The target is a bacterial DUF4242 domain-containing protein.

Target sequence: MTEARRYEVYLPLKYNDGRNIEPEKFEQTTEELLGKFTGLTMMQRRAETALHGLWKHAGQLYKDEIILYIVYNYETDDANLFFTEYKEILKERFAQIEIFIIAIPIEVF

Starting binder: ESKLFKLKKLAIKIFDSKNPKKIRKALEIFKEEFESKGIEAFPDIVKSVEAAKSEREKYRLLIIILSIAEYLEDSLEEIIEELKEIVEENN

The two are predicted to dock like this:
């Protein structure tokens, strides 16, 4: 049994003014993470159907708002320092005051 | 109606109230439950939502928080009851 960490990086699909973020910025992010880690998964995150309906009543733009990068780190040292520093790069790249990243403990059997 | 859907509905109602005290109380509940499961967030969820300057940013963060809440399935009933109490508060 080996302890590992799953990192989830939440990125916006649109700038705060509603313009779509250039695909090249996501491509750059993908290449950087693939160069650093071997276990990369990317998924486009939409509001769930039920949640999407609730947002529609508020008149807000809610589908295709978030893209999620999932990174698995199986090495002895966790990647917290890397992601703490990388978050600052992503804040500038994606023009965000904050970029949200979580670390989830997992066990590998 | 699933417990996860009920939780999301209550959280959205609290955010739609625009009441900063109610929103903070709800965020503290999520933060405590994430920490109890060993989930580390960068940056802190309460500080992040309170620092957001637009409604778009706040709701984007709420979507993220509710996505993470899917990992809390065994705690959902407790969270639901706490959120119901926040909804019914007078302040």
């Amino acid at each position: 049994m080996t302890e590992a960490r799953r990192y989830e990086v939440y990125l916006p699909l649109k700038y705060n003014d509603g313009r779509n973020i250039e695909p090249e910025k996501f491509e750059q992010t993908t290449e950087e993470l693939l160069g650093k880690f071997t276990g990369l998964t990317m998924m486009q995150r939409r509001a769930e159907t039920a949640l999407h309906g609730l947002w529609k009543h508020a008149g807000q733009l809610y589908k295709d708002e978030i893209i999620l990068y999932i990174v698995y780190n199986y090495e002895t040292d966790d990647a917290n320092l890397f992601f703490t520093e990388y978050k600052e790069i992503l804040k500038e790249r994606f023009a965000q005051i904050e970029i949200f990243i979580i670390a989830i403990p997992i066990e590998v059997f | 109606e699933s417990k996860l859907f009920k939780l999301k509905k209550l959280a959205i109602k609290i955010f739609d109230s625009k009441n900063p005290k109610k929103i903070r109380k709800a965020l503290e509940i999520f933060k405590e439950e994430f920490e109890s499961k060993g989930i580390e967030a960068f940056p802190d969820i309460v500080k992040s939502v309170e620092a957001a300057k637009s409604e778009r940013e706040k709701y984007r963060l709420l979507i993220i928080i509710l996505s993470i809440a899917e990992y809390l399935e065994d705690s959902l009933e407790e969270i639901i009851e706490e959120l119901k109490e926040i909804v019914e508060e007078n302040n």

Every structure and binding outcome here is a computed prediction, and nothing has been measured experimentally.

Is K8D worth making in the binder? Probably not: binding is predicted to fall sharply from that of the starting design, our reference. K8, in the first helix, only grazes target L51, yet with aspartate the binder finds no reliable placement. Target E48 is nearby, so the reversed charge may bring repulsion.

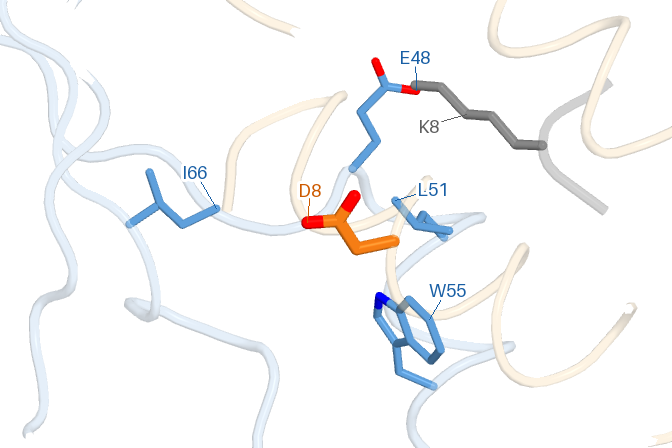
K8D, overlaid on the earlier design's pose near target E48, L51, W55 and I66, with the old side chain gray, the new one orange and target residues blue. These views use one predicted model apiece and draw its polar contacts as dashes; the description keeps to bonds found in a majority of the models.

Would F42S/I63Q change how the binder holds the target? Yes, it is predicted to bind more strongly, and this becomes the reference. Loop residue 42 trades packing against target N80, K87 and I101 for a hydrogen bond to K87, keeping its backbone bond to I101. In helix 4, Q63 still rests on target W55 and adds a hydrogen bond to the target's D64 backbone. Either polar partnership could explain the gain.

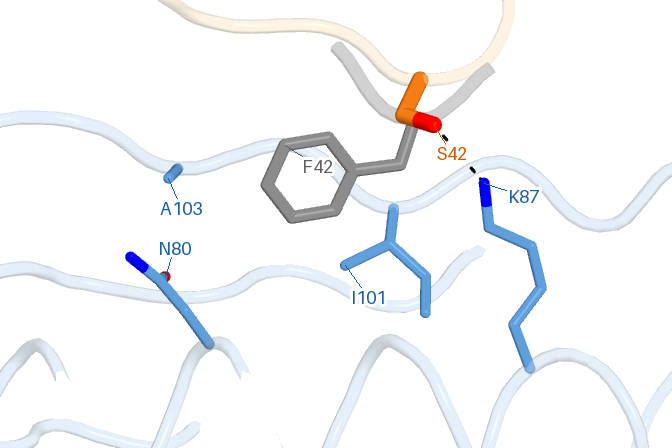
F42S beside target N80, K87, I101 and A103.

Can you tell me whether F5Y/I64F improves affinity? No, predicted affinity drops, so the reference stands. Y5 lies against target A50 and L51 just as phenylalanine does, while F64 keeps target Y10 and I66 and also reaches F100. The contacts offer no clear reason for the loss.

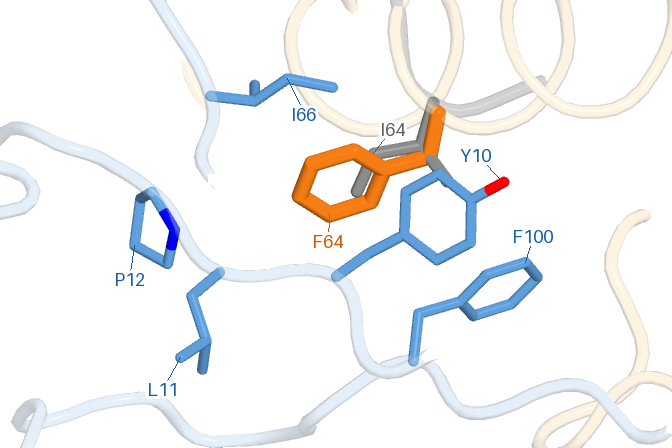
I64F among target Y10, L11, P12, I66 and F100.

How about F5I/I68F? Probably not worthwhile, as binding is expected to weaken. I5 leaves target A50 and L51 for E48, a poor partner for a hydrocarbon. F68 adds target F100 to its contacts with Y10 and I102, but binder R60 and S67 lose hydrogen bonds to the target's K14 backbone and R45, respectively. Either swap could be responsible.

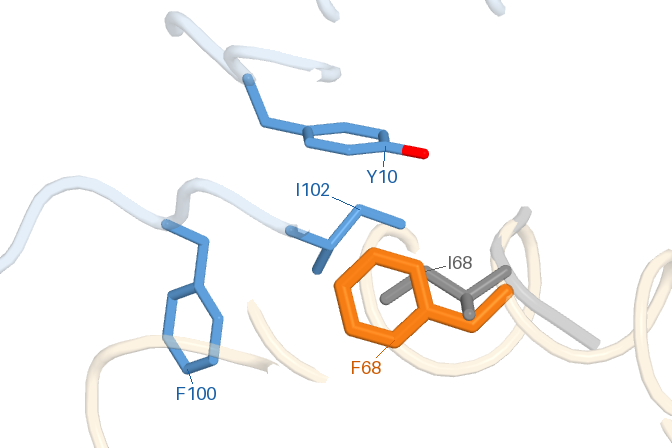
I68F next to target Y10, F100 and I102.

Does S42N make the binder behave any differently? No, modelled binding is essentially unchanged, and we keep serine. Asparagine makes the same hydrogen bond to target K87 and the same backbone bond to I101, so either small polar side chain seems to serve.

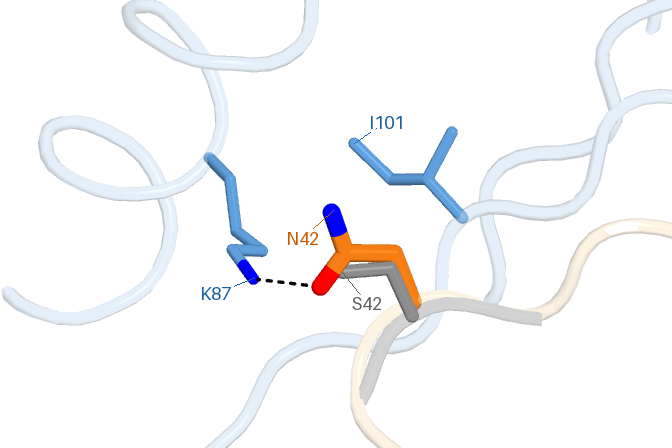
S42N with target K87 and I101.

Will A41V/I45A raise affinity? Yes, computed affinity improves, and both swaps enter the reference. In the loop, A41 merely brushes target I101 and I102, whereas valine packs against F100. In helix 3, the smaller A45 stays on that same ring. Binder S48, S54 and E57 pick up target E98, N16 and Q96, respectively, although S42 loses its backbone bond and P43 its packing. The pair may let this region settle into a better fit.

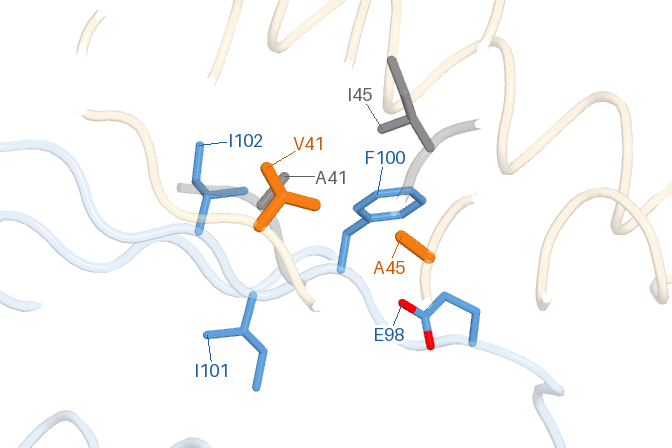
A41V/I45A near target E98, F100, I101 and I102.

Is there anything to gain from I12L? Not for binding, where no change is expected, so isoleucine stays. Leucine keeps the first helix against target L51 and W55 and adds L54, while binder Y59 loses target A58. This hydrophobic patch apparently accepts either shape.

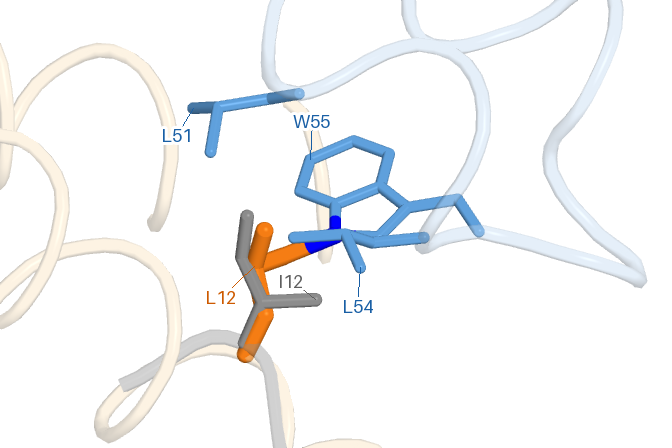
I12L against target L51, L54 and W55.

Would the binder hold on any differently with F5Y/E40P? Yes, more weakly by prediction, and the pair is dropped. Y5 keeps its packing and adds a hydrogen bond to the target's A50 backbone. P40 gives up glutamate's salt bridge to target R5 and its backbone bond to A103. Proline has neither a charge nor an amide hydrogen, which makes it a plausible culprit, but F5Y has now appeared in both of its pairings with a predicted loss and cannot be cleared.

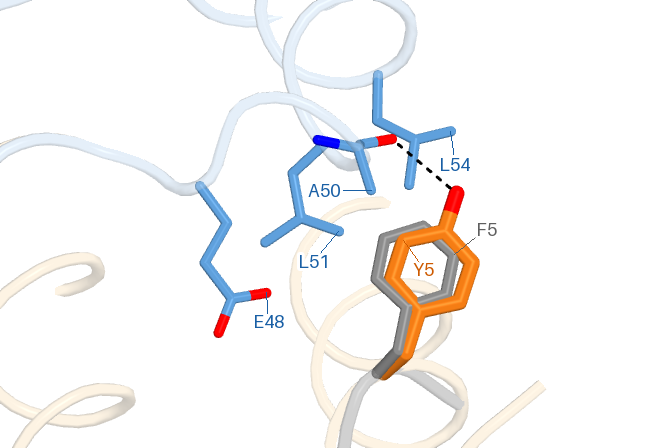
F5Y near target E48, A50, L51 and L54.

What does S67M do for affinity? Predicted affinity rises, and methionine joins the reference. Serine, on helix 4, scarcely reaches target Y10 and R45. Methionine packs against both, as well as R46 and I66. Its long, flexible, nonpolar side chain probably fills space that serine leaves empty, and since this swap comes alone, the credit belongs to it.

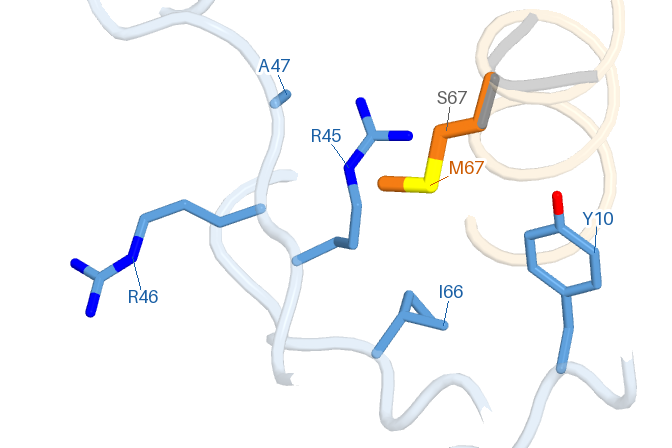
S67M among target Y10, R45, R46, A47 and I66.

Is F15A/L62F worth having? Not for binding, which is predicted to stay level, so the reference is unchanged. Binder position 15 has no lasting contact with the target before or after, and position 62 only skims target W55 with either side chain. Size seems to matter little this far to the edge.

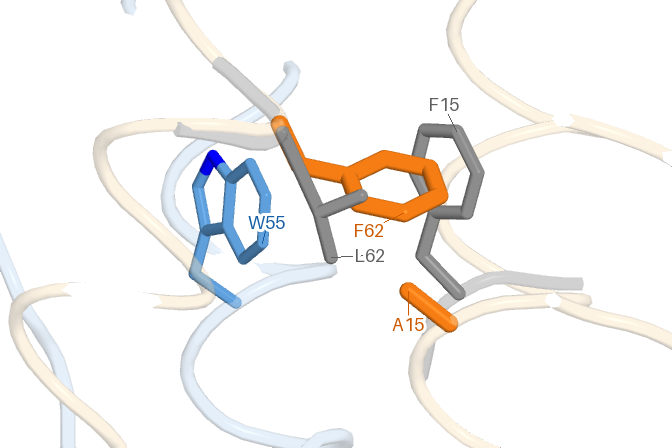
F15A/L62F with target W55.

Would V41A/M67S alter binding? Yes, it is predicted to be far weaker, so both reversions are discarded. A41 lets go of target F100, and S67 replaces methionine's broad packing with a hydrogen bond to target R45. Binder S42 regains its backbone bond and P43 its packing, evidently without compensating. This agrees with the value of M67, though it leaves the share of V41 unknown.

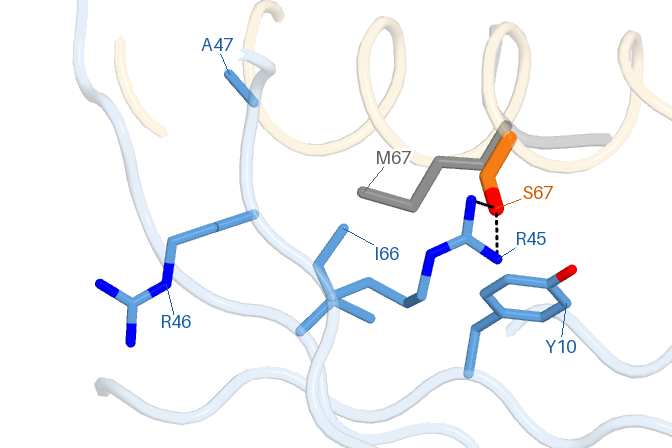
M67S beside target Y10, R45, R46, A47 and I66.

Does affinity benefit from E57Q/Y71G? No, computed affinity drops steeply, and we keep the reference. Q57 stays against target N16 and I97 but exchanges hydrogen bonds to N16 and the I97 backbone for one to Q96. G71 loses everything tyrosine provides: hydrogen bonds to target R6 and E8, and packing on E8 and I104. Glycine also tends to destabilize helices, so it is the likelier cause, although the step does not separate the swaps.

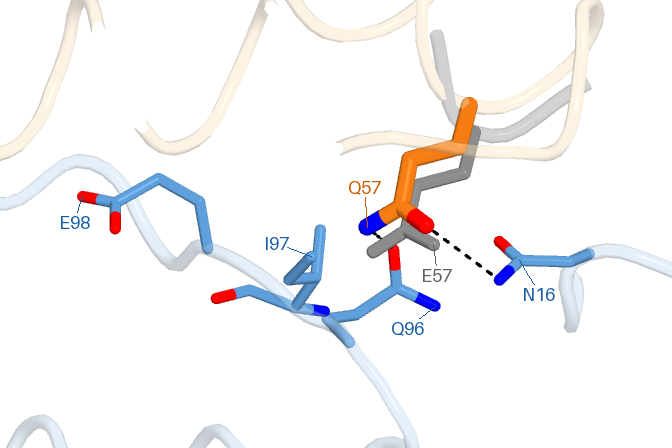
E57Q near target N16, Q96, I97 and E98.

Should we make R60Q? Not for the sake of binding, as no change is expected, and arginine remains. R60, on helix 4, packs against target P12 and I66, hydrogen-bonds to N16, Q96 and the K14 backbone, and forms a salt bridge with D64. Glutamine hardly touches that site. The contacts do not explain why this costs nothing, a reminder that a well-connected residue need not be essential.

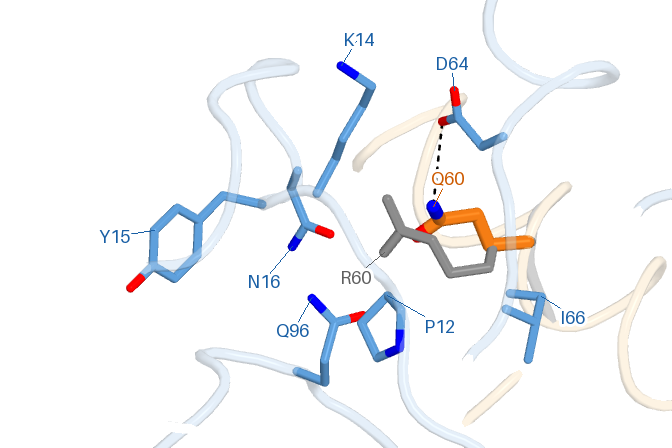
R60Q among target P12, K14, Y15, N16, D64, I66 and Q96.

Would S48L/E70Q leave binding any different? Yes, the modelled binding is weaker, so neither is kept. In helix 3, residue 48 shifts from target E98 to F100, while binder A45 loses that ring and S42 trades target K87 for bonds to the target's backbone. On helix 4, Q70 gives up glutamate's salt bridge to target R45. Leucine crowding its neighbours and the missing charge are both possible causes.

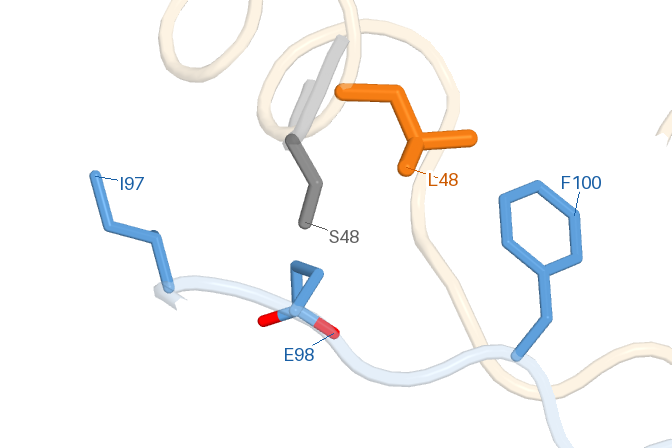
S48L by target I97, E98 and F100.

Can E70Y improve affinity? No, predicted affinity holds steady, and glutamate stays. Tyrosine makes no persistent target contact, removing both the salt bridge to target R45 and the nearness to like-charged target E48. Those effects may cancel. The bridge therefore looks dispensable, which points tentatively to S48L in the previous step.

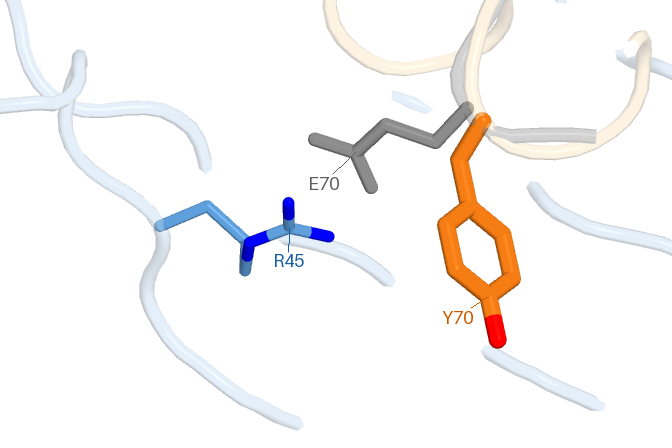
E70Y with target R45.

Is G38W a worthwhile swap? Not for binding, where the prediction shows no real change, so it is not carried forward. The loop glycine barely meets target A103 and P105, and tryptophan does pack against P105. A large ring at the rim perhaps buries too little surface to matter.

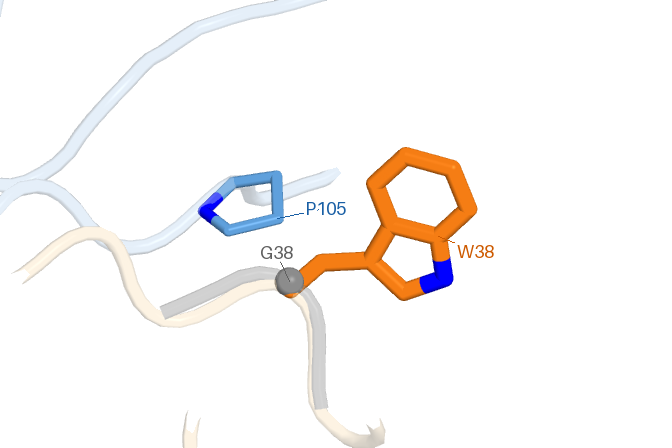
G38W next to target P105.

The best design overall is the reference reached with S67M. It carries A41V/F42S/I45A/I63Q/S67M and is predicted to bind far better than the start, with a confidently modelled interface.

Final binder: ESKLFKLKKLAIKIFDSKNPKKIRKALEIFKEEFESKGIEVSPDAVKSVEAAKSEREKYRLLQIILMIAEYLEDSLEEIIEELKEIVEENN

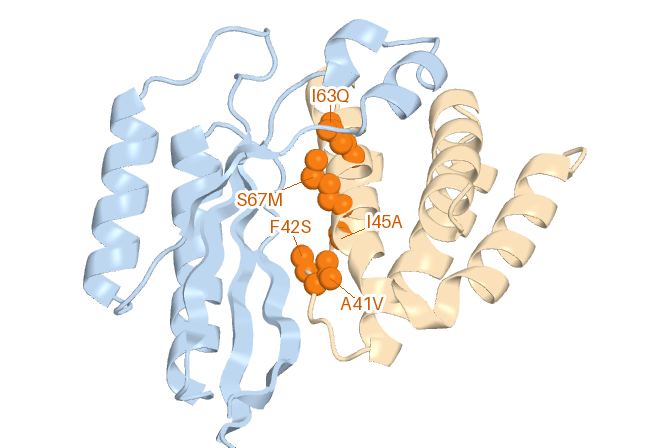
The final complex, with the target pale blue, the binder pale orange and the side chains that differ from the start as orange spheres.

So what does this target want from a binder? The predictions favor a helix 4 that fills the surface around target Y10. The clearest evidence is for a long, flexible hydrophobe at binder position 67, flanked by I64 and I68, with Y71 supplying both a ring and hydrogen bonds near target R6, E8 and I104. On weaker evidence from paired swaps, they favor compact nonpolar side chains at binder positions 41 and 45 against target F100, a small polar one at 42 facing target K87, glutamine at 63, and glutamate at 40 pairing with target R5. The first helix does best with F5 and an aliphatic residue at 12 on the patch around target L51, and with K8 beside target E48.

The predictions argue against aspartate at binder position 8 and, within pairs, against glycine at 71, serine at 67, proline at 40, leucine at 48, replacing F5, and phenylalanine at 64 or 68. Binder positions 15, 38, 60, 62 and 70 tolerate the swaps tried without predicted gain, so extra contacts or bulk alone are no promise of tighter binding.